Biochemist: This site mixes acidic and basic side chains with hydrophobic ones and stretches of strand, so a binder has to satisfy polar groups while covering greasy ones. The target is a RelE family toxin from a type II toxin-antitoxin system in Lentisphaera, and the binder is a nanobody, numbered sequentially rather than by an antibody scheme.

The target sequence is: MSNYKIEFKKSALKEIEKINKTDAKKIMIRIGELASEPRPFNCIKLTNDDKYRVRVGDYRVLYEIIDELLVINVVKIKHRKEVYKQN

The starting nanobody is: QVKLEESGGGLVQAGGSLRLSCAASERTASESVMAWFRQAPGAEREFVAVISASGVRTYYADSVKGRFTISRDNAKVTVYLQMNNLKREDTAVYFCAVLESRSSVTKAESYDYWGQGTQVTVSS

A model of the two together, with the target as the first chain:
Amino acid sequence: MSNYKIEFKKSALKEIEKINKTDAKKIMIRIGELASEPRPFNCIKLTNDDKYRVRVGDYRVLYEIIDELLVINVVKIKHRKEVYKQN
Amino acid sequence: QVKLEESGGGLVQAGGSLRLSCAASERTASESVMAWFRQAPGAEREFVAVISASGVRTYYADSVKGRFTISRDNAKVTVYLQMNNLKREDTAVYFCAVLESRSSVTKAESYDYWGQGTQVTVSS
Repeated sequence: MSNYKIEFKKSALKEIEKINKTDAKKIMIRIGELASEPRPFNCIKLTNDDKYRVRVGDYRVLYEIIDELLVINVVKIKHRKEVYKQN
Repeated sequence: QVKLEESGGGLVQAGGSLRLSCAASERTASESVMAWFRQAPGAEREFVAVISASGVRTYYADSVKGRFTISRDNAKVTVYLQMNNLKREDTAVYFCAVLESRSSVTKAESYDYWGQGTQVTVSS
């Protein structure tokens, strides 16, 4: 069983820097768990997209899975309300 | 939009080596998966190798595994293909490509930007 490498878009890193330390820590722990289980049963595969989403408290984490590279690329980290309004 | 320029192609004897380079016009390419494909006369573009945005992870077509090495230097926004122990069947135009938002890394149609290609010719 291979362990996936977690990578971040620069914009996603900037987004997490704006989040309070308590929530940011919870988000990073959940993202880290994707390394061993990239498709947890509670993830959502987005319609017409090669992207996945998991919820962490009031936040949603959007990510891509690239199985050939064993990479998870975190694309976006947004507050639930902001994601709903914009996308 | 990203412009890609390959270089380093040429004529080489079988068993020889070449190093290809692909320079990208936009720094944003350093945040993208990049790949090499090749196309022999009369054939479709064929996947060769792919590298993650960070450069830490790579994947190769079976036909080149163990002989070719993909790498990148994100400070220079450049991707390389070291080709060792070249064979006649490696003769092709080699293309560099950038993948922006898809996960199907071995399919040419998934790639958003392409270079013009550089010719590699392996003689007997």

Structural biologist: Every structure and outcome here is computed, and none is measured. At the start, the binder's CDR1 meets target K10, its CDR2 lies along target K5, E7 and L69, and its CDR3 reaches target D50, I66 and E68.

Biochemist: Would you expect E to W at position 31, with I to L at 51, to loosen the binder's hold?

Structural biologist: Yes, the predicted hold loosens. In CDR1, E31 rests against target K10 and hydrogen-bonds to its backbone, whereas W31 leans on target L13 instead. Binder position 51 loses its faint touch on target L69. The lost K10 bond may matter, but the changes come together. The starting sequence remains the working design.

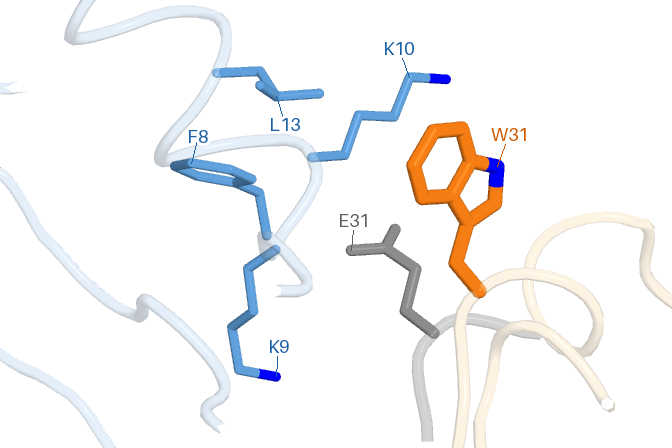
E to W at 31 near target K10 and L13, with old side chains gray, new ones orange and target residues blue. Here and below, any dashes link polar atoms that lie close in one sampled model; the discussion ignores those that don't recur across predictions.

Biochemist: Following S to D at 52, V to L at 56, T to V at 58 and S to K at 103, how does binding compare?

Structural biologist: It is predicted to be far worse, with no reliable placement of the binder. In the working design, S52 hydrogen-bonds to target E7 and the S103 backbone to target D50, while V56 and T58 are peripheral. Aspartate could repel E7, though no change is isolated.

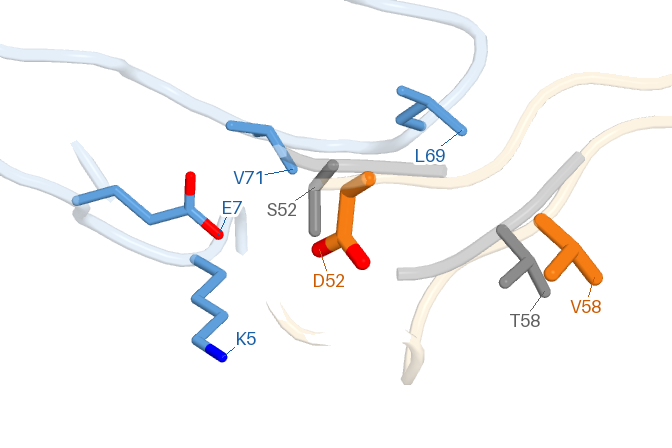
S to D at 52 and T to V at 58, with target K5, E7, L69 and V71.

Biochemist: Summarise the effect of R to L at 102 with V to I at 105.

Structural biologist: Greatly reduced predicted binding, and no trustworthy pose. These CDR3 changes replace R102, which grazes target D50, and V105, which sits against target I66 and E68. Losing positive charge near an acid or crowding position 105 could each contribute.

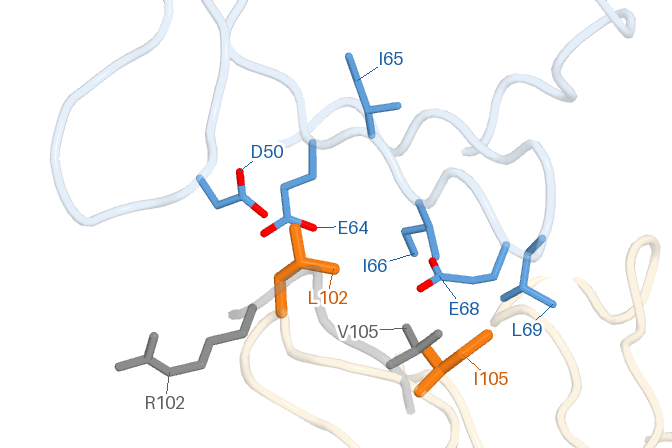
R to L at 102 and V to I at 105, with target D50, I66 and E68.

Biochemist: What do E to Y at 31, R to L at 57, Y to A at 59 and V to H at 105 do to affinity?

Structural biologist: They sharply reduce predicted affinity, leaving the pose uncertain. Binder R57 normally hydrogen-bonds to the backbone of target N3, L69 and L70 while lying against K5, L69 and V71. Leucine cannot supply those side-chain bonds. Alanine also removes the ring covering target E68, so the blame may be shared.

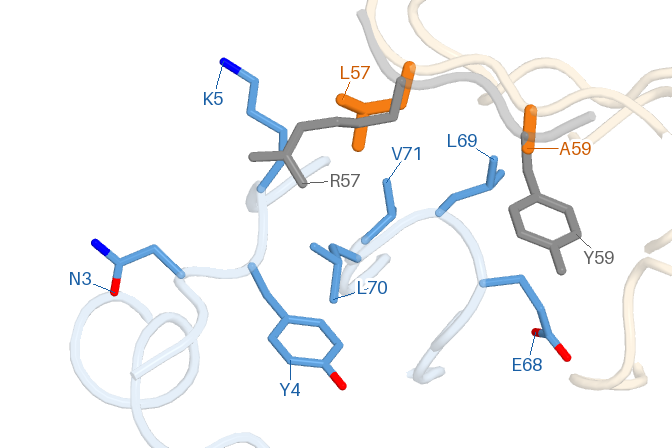
R to L at 57 and Y to A at 59, with target N3, E68, L69 and L70.

Biochemist: Would you expect S to R at 104 to loosen the hold?

Structural biologist: No, the predicted hold is about the same. Either side chain only brushes target D50, so an opposite charge nearby seems insufficient without a steady contact. The working design keeps serine.

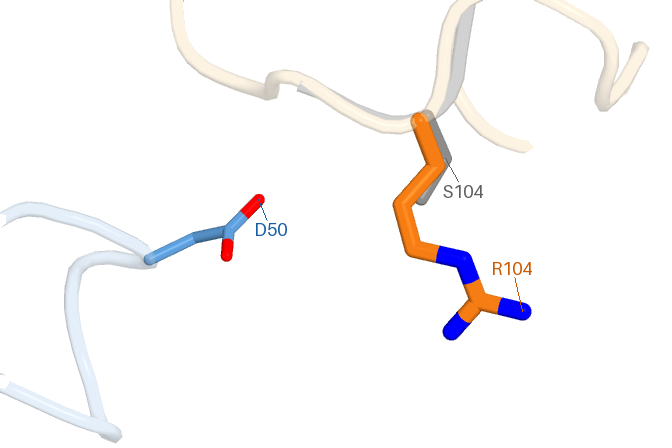
S to R at 104, with target D50.

Biochemist: Following S to R at 54, how does the binder compare?

Structural biologist: It is predicted to bind far worse and finds no dependable pose. In CDR2, S54 sits against target E7 and hydrogen-bonds to it. Arginine complements that charge, but I infer that it is too bulky for such close quarters.

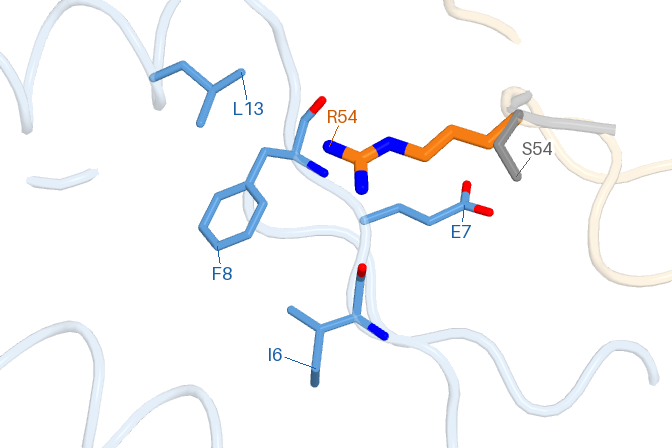
S to R at 54, laid onto the earlier design's pose, with target E7 and F8.

Biochemist: Summarise the consequence of V to Y at 56 with R to F at 57.

Structural biologist: Much weaker predicted binding, without a credible pose. V56 only skims target E7, but replacing R57 again removes the donors that reach the target backbone. That is a plausible cause, although the tyrosine may contribute.

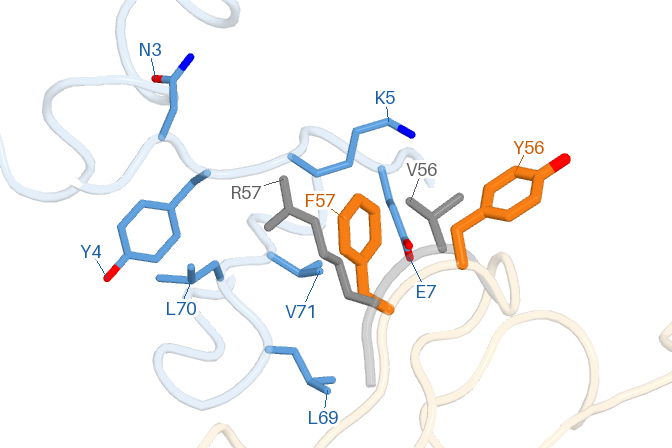
V to Y at 56 and R to F at 57, with target N3, E7, L69 and L70.

Biochemist: What do E to Q at 31 and S to Y at 52 do to affinity?

Structural biologist: Predicted affinity falls steeply, and the binder's position is unresolved. Glutamine removes a negative charge beside target K10. Tyrosine keeps a hydroxyl, but probably holds it too far out to reproduce serine's bond to target E7. Either could be responsible.

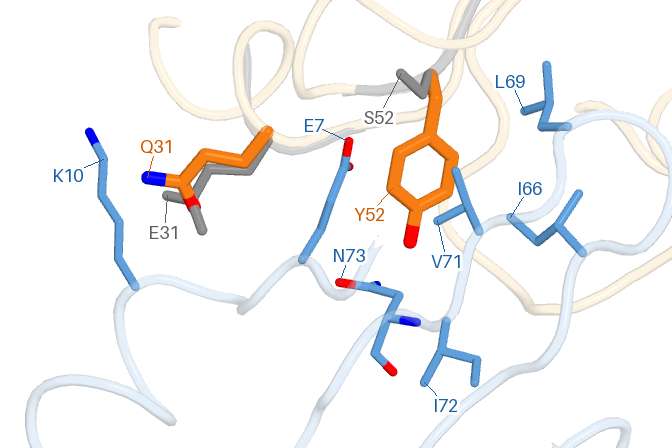
E to Q at 31 and S to Y at 52, laid onto the earlier design's pose, with target E7 and K10.

Biochemist: Would you expect E to D at 31, with S to G at 54, to loosen the hold?

Structural biologist: No, the predicted hold tightens, and this becomes the working design. D31 keeps the K10 contacts, settles against target K9 and bonds to it through its own backbone. The backbones of G54 and neighbouring A53 hydrogen-bond to target E7. Smaller side chains may let both loops approach more closely, though neither change earns the credit alone.

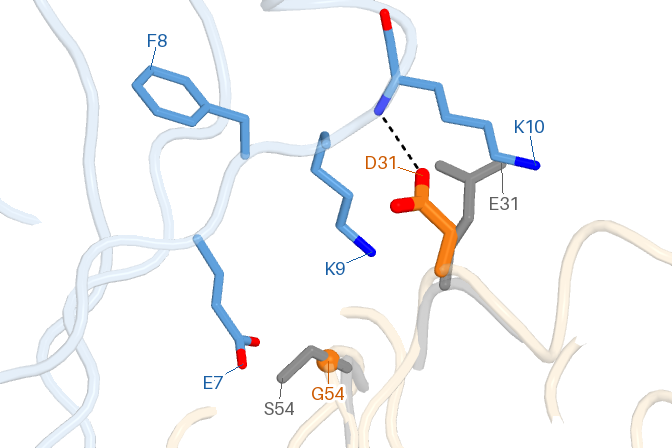
E to D at 31 and S to G at 54, with target E7, K9 and K10.

Biochemist: Following R to P at 102, how does binding compare with that design?

Structural biologist: It is predicted to be far worse. R102 lightly touches target D50 and E64, while proline nestles against E64. Despite some new contacts, binder D31 loses its bond to K9, R57 its bond to L69, and Y59 its contact with E68. The stiffer loop may shift the whole binder in this setting.

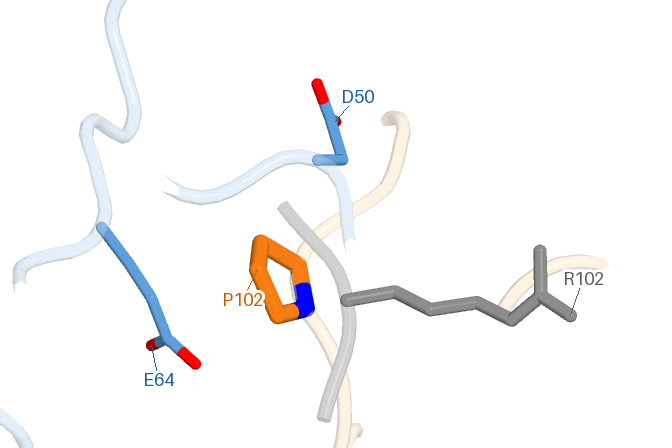
R to P at 102, with target D50 and E64.

Biochemist: Summarise the effect of V to A at 105.

Structural biologist: Enhanced predicted binding, so alanine joins the working design. It gives up valine's contact with target I66, stays against E68 and adds a backbone hydrogen bond there. Binder T106 now meets E68 too. Trimming the side chain probably lets the main chain settle closer.

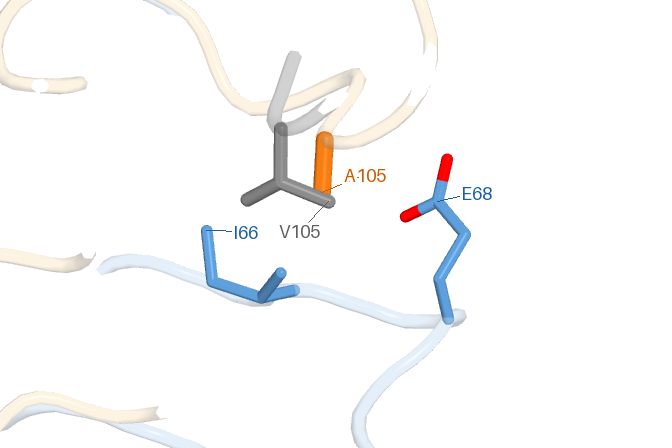
V to A at 105, with target I66 and E68.

Biochemist: What does E to D at 100 do to affinity?

Structural biologist: It reduces predicted affinity, so glutamate stays. E100 in CDR3 is only marginally in reach of target K51 and E64, and aspartate makes no lasting contact. So small a difference does not really explain the drop.

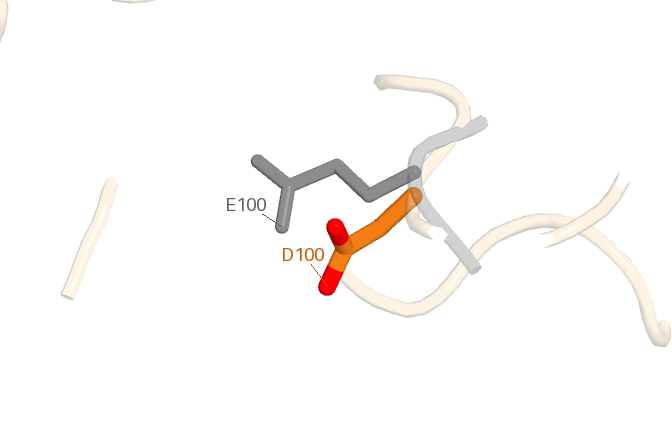
E to D at 100, with no target residue close enough to be drawn.

Biochemist: Would you expect S to L at 32 to loosen the hold?

Structural biologist: No, the modelled hold is essentially unchanged, and serine stays. Both residues only graze target K9. Next door, binder D31 trades its backbone bond to K9 for contact with K10, and leucine's greasy bulk apparently finds little to cover.

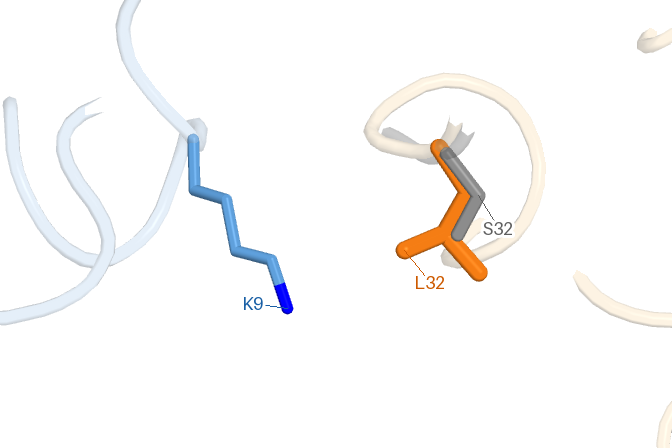
S to L at 32, with target K9.

Biochemist: Following E to W at 100 and S to Y at 103, how does the binder compare?

Structural biologist: It is predicted to bind far worse. Neither ring engages the target steadily. The backbone bond from position 103 to target D50 disappears, and binder T106 leaves E68, although S104 bonds to it. The added bulk may displace CDR3.

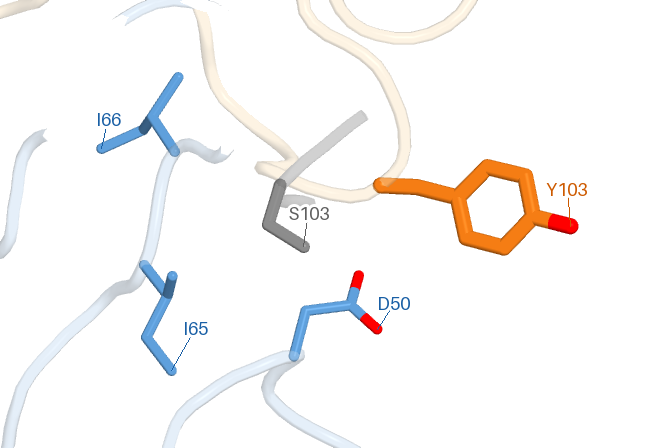
S to Y at 103, with target D50, I65 and I66.

Biochemist: Summarise the consequence of A to I at 53, V to E at 56, E to R at 100 and R to P at 102.

Structural biologist: Enhanced predicted binding, and all are carried forward. I53 retains the backbone bond to target E7 and fills space against K9 and N73. E56 lies against target K5, as valine does, but adds a salt bridge. R100 has no stable partner. P102 gives up the salt bridge that arginine by now makes with target D50, resting against D50 and E64, while binder S103 gains a bond to D50. Proline alone hurts the earlier design, so either its context matters or the other changes outweigh its cost.

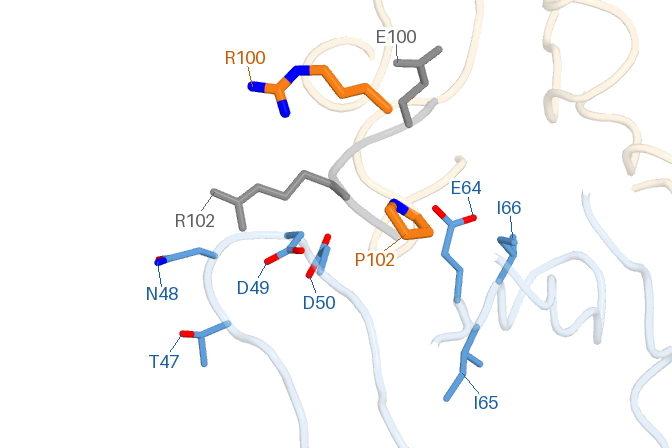
E to R at 100 and R to P at 102, with target D50, E64 and I66.

Biochemist: What does I to R at 53 do to affinity?

Structural biologist: It reduces predicted affinity, so isoleucine stays. Arginine keeps the backbone bond to target E7, lies along E7 and F8 and bonds to the F8 backbone, but abandons K9 and N73. A compact hydrophobic group seems better suited beside that lysine than another positive charge.

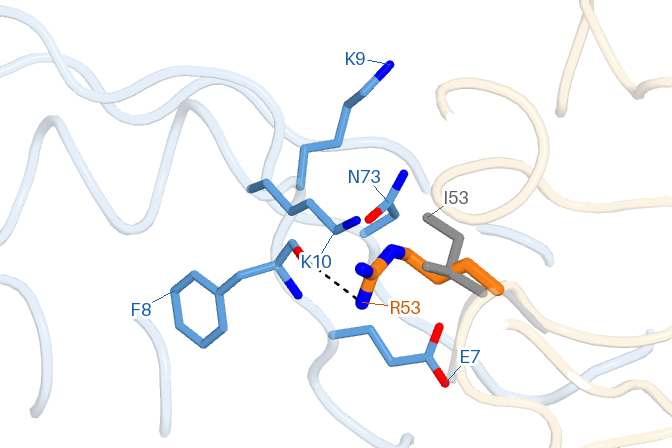
I to R at 53, with target E7, F8, K9 and N73.

Biochemist: Would you expect S to N at 30, with S to I at 52, to loosen the hold?

Structural biologist: Yes, the predicted hold loosens greatly, with no convincing pose. S30 hydrogen-bonds to target K10, and S52 to target E7, which isoleucine's side chain cannot do. Every design replacing S52 fares badly, though always alongside other changes.

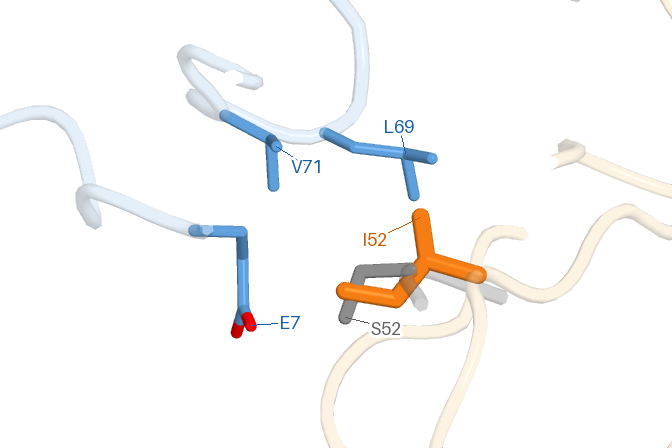
S to I at 52, with target E7, L69 and V71.

Biochemist: Which design is best overall?

Structural biologist: The one carrying D31, I53, G54, E56, R100, P102 and A105. It has a confidently modelled interface and is predicted to bind far better than the start.

Its sequence is: QVKLEESGGGLVQAGGSLRLSCAASERTASDSVMAWFRQAPGAEREFVAVISIGGERTYYADSVKGRFTISRDNAKVTVYLQMNNLKREDTAVYFCAVLRSPSSATKAESYDYWGQGTQVTVSS

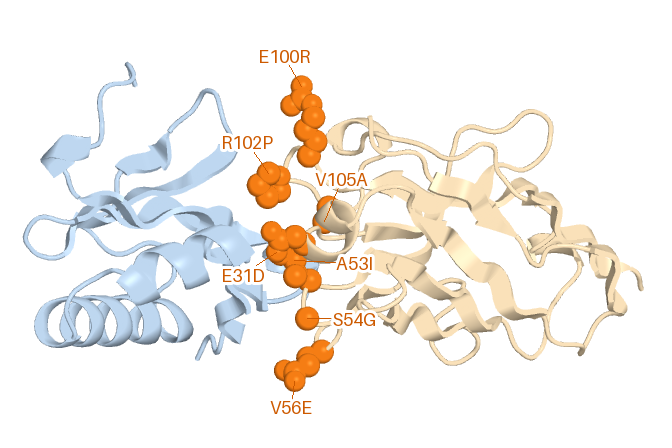
The final complex, with the target pale blue, the binder pale orange and side chains that differ from the start as orange spheres.

Biochemist: What does this target want from a binder?

Structural biologist: The predictions favor a close fit rich in backbone hydrogen bonds. CDR2 carries much of it: a small hydroxyl at 52 and glycine at 54 for target E7, a branched hydrophobe at 53 against K9 and N73, an acid at 56 for K5, and arginine at 57 for the backbone of N3, L69 and L70. In CDR1, S30 and the short acid D31 meet target K9 and K10. In CDR3, S103 bonds to target D50, and a small residue at 105 joins binder Y59 and T106 around E68. Binder V33, V50 and L99 cover target I66 and L69.

The predictions disfavor bulk at 52, 54, 103 and 105, hydrophobic replacements for R57, and arginine at 53 or 54 despite the nearby acid. Proline at 102 appears only conditionally acceptable. Many of these preferences rest on grouped changes, so the clearest evidence is for alanine over valine at 105, isoleucine over arginine at 53, and keeping arginine out of 54.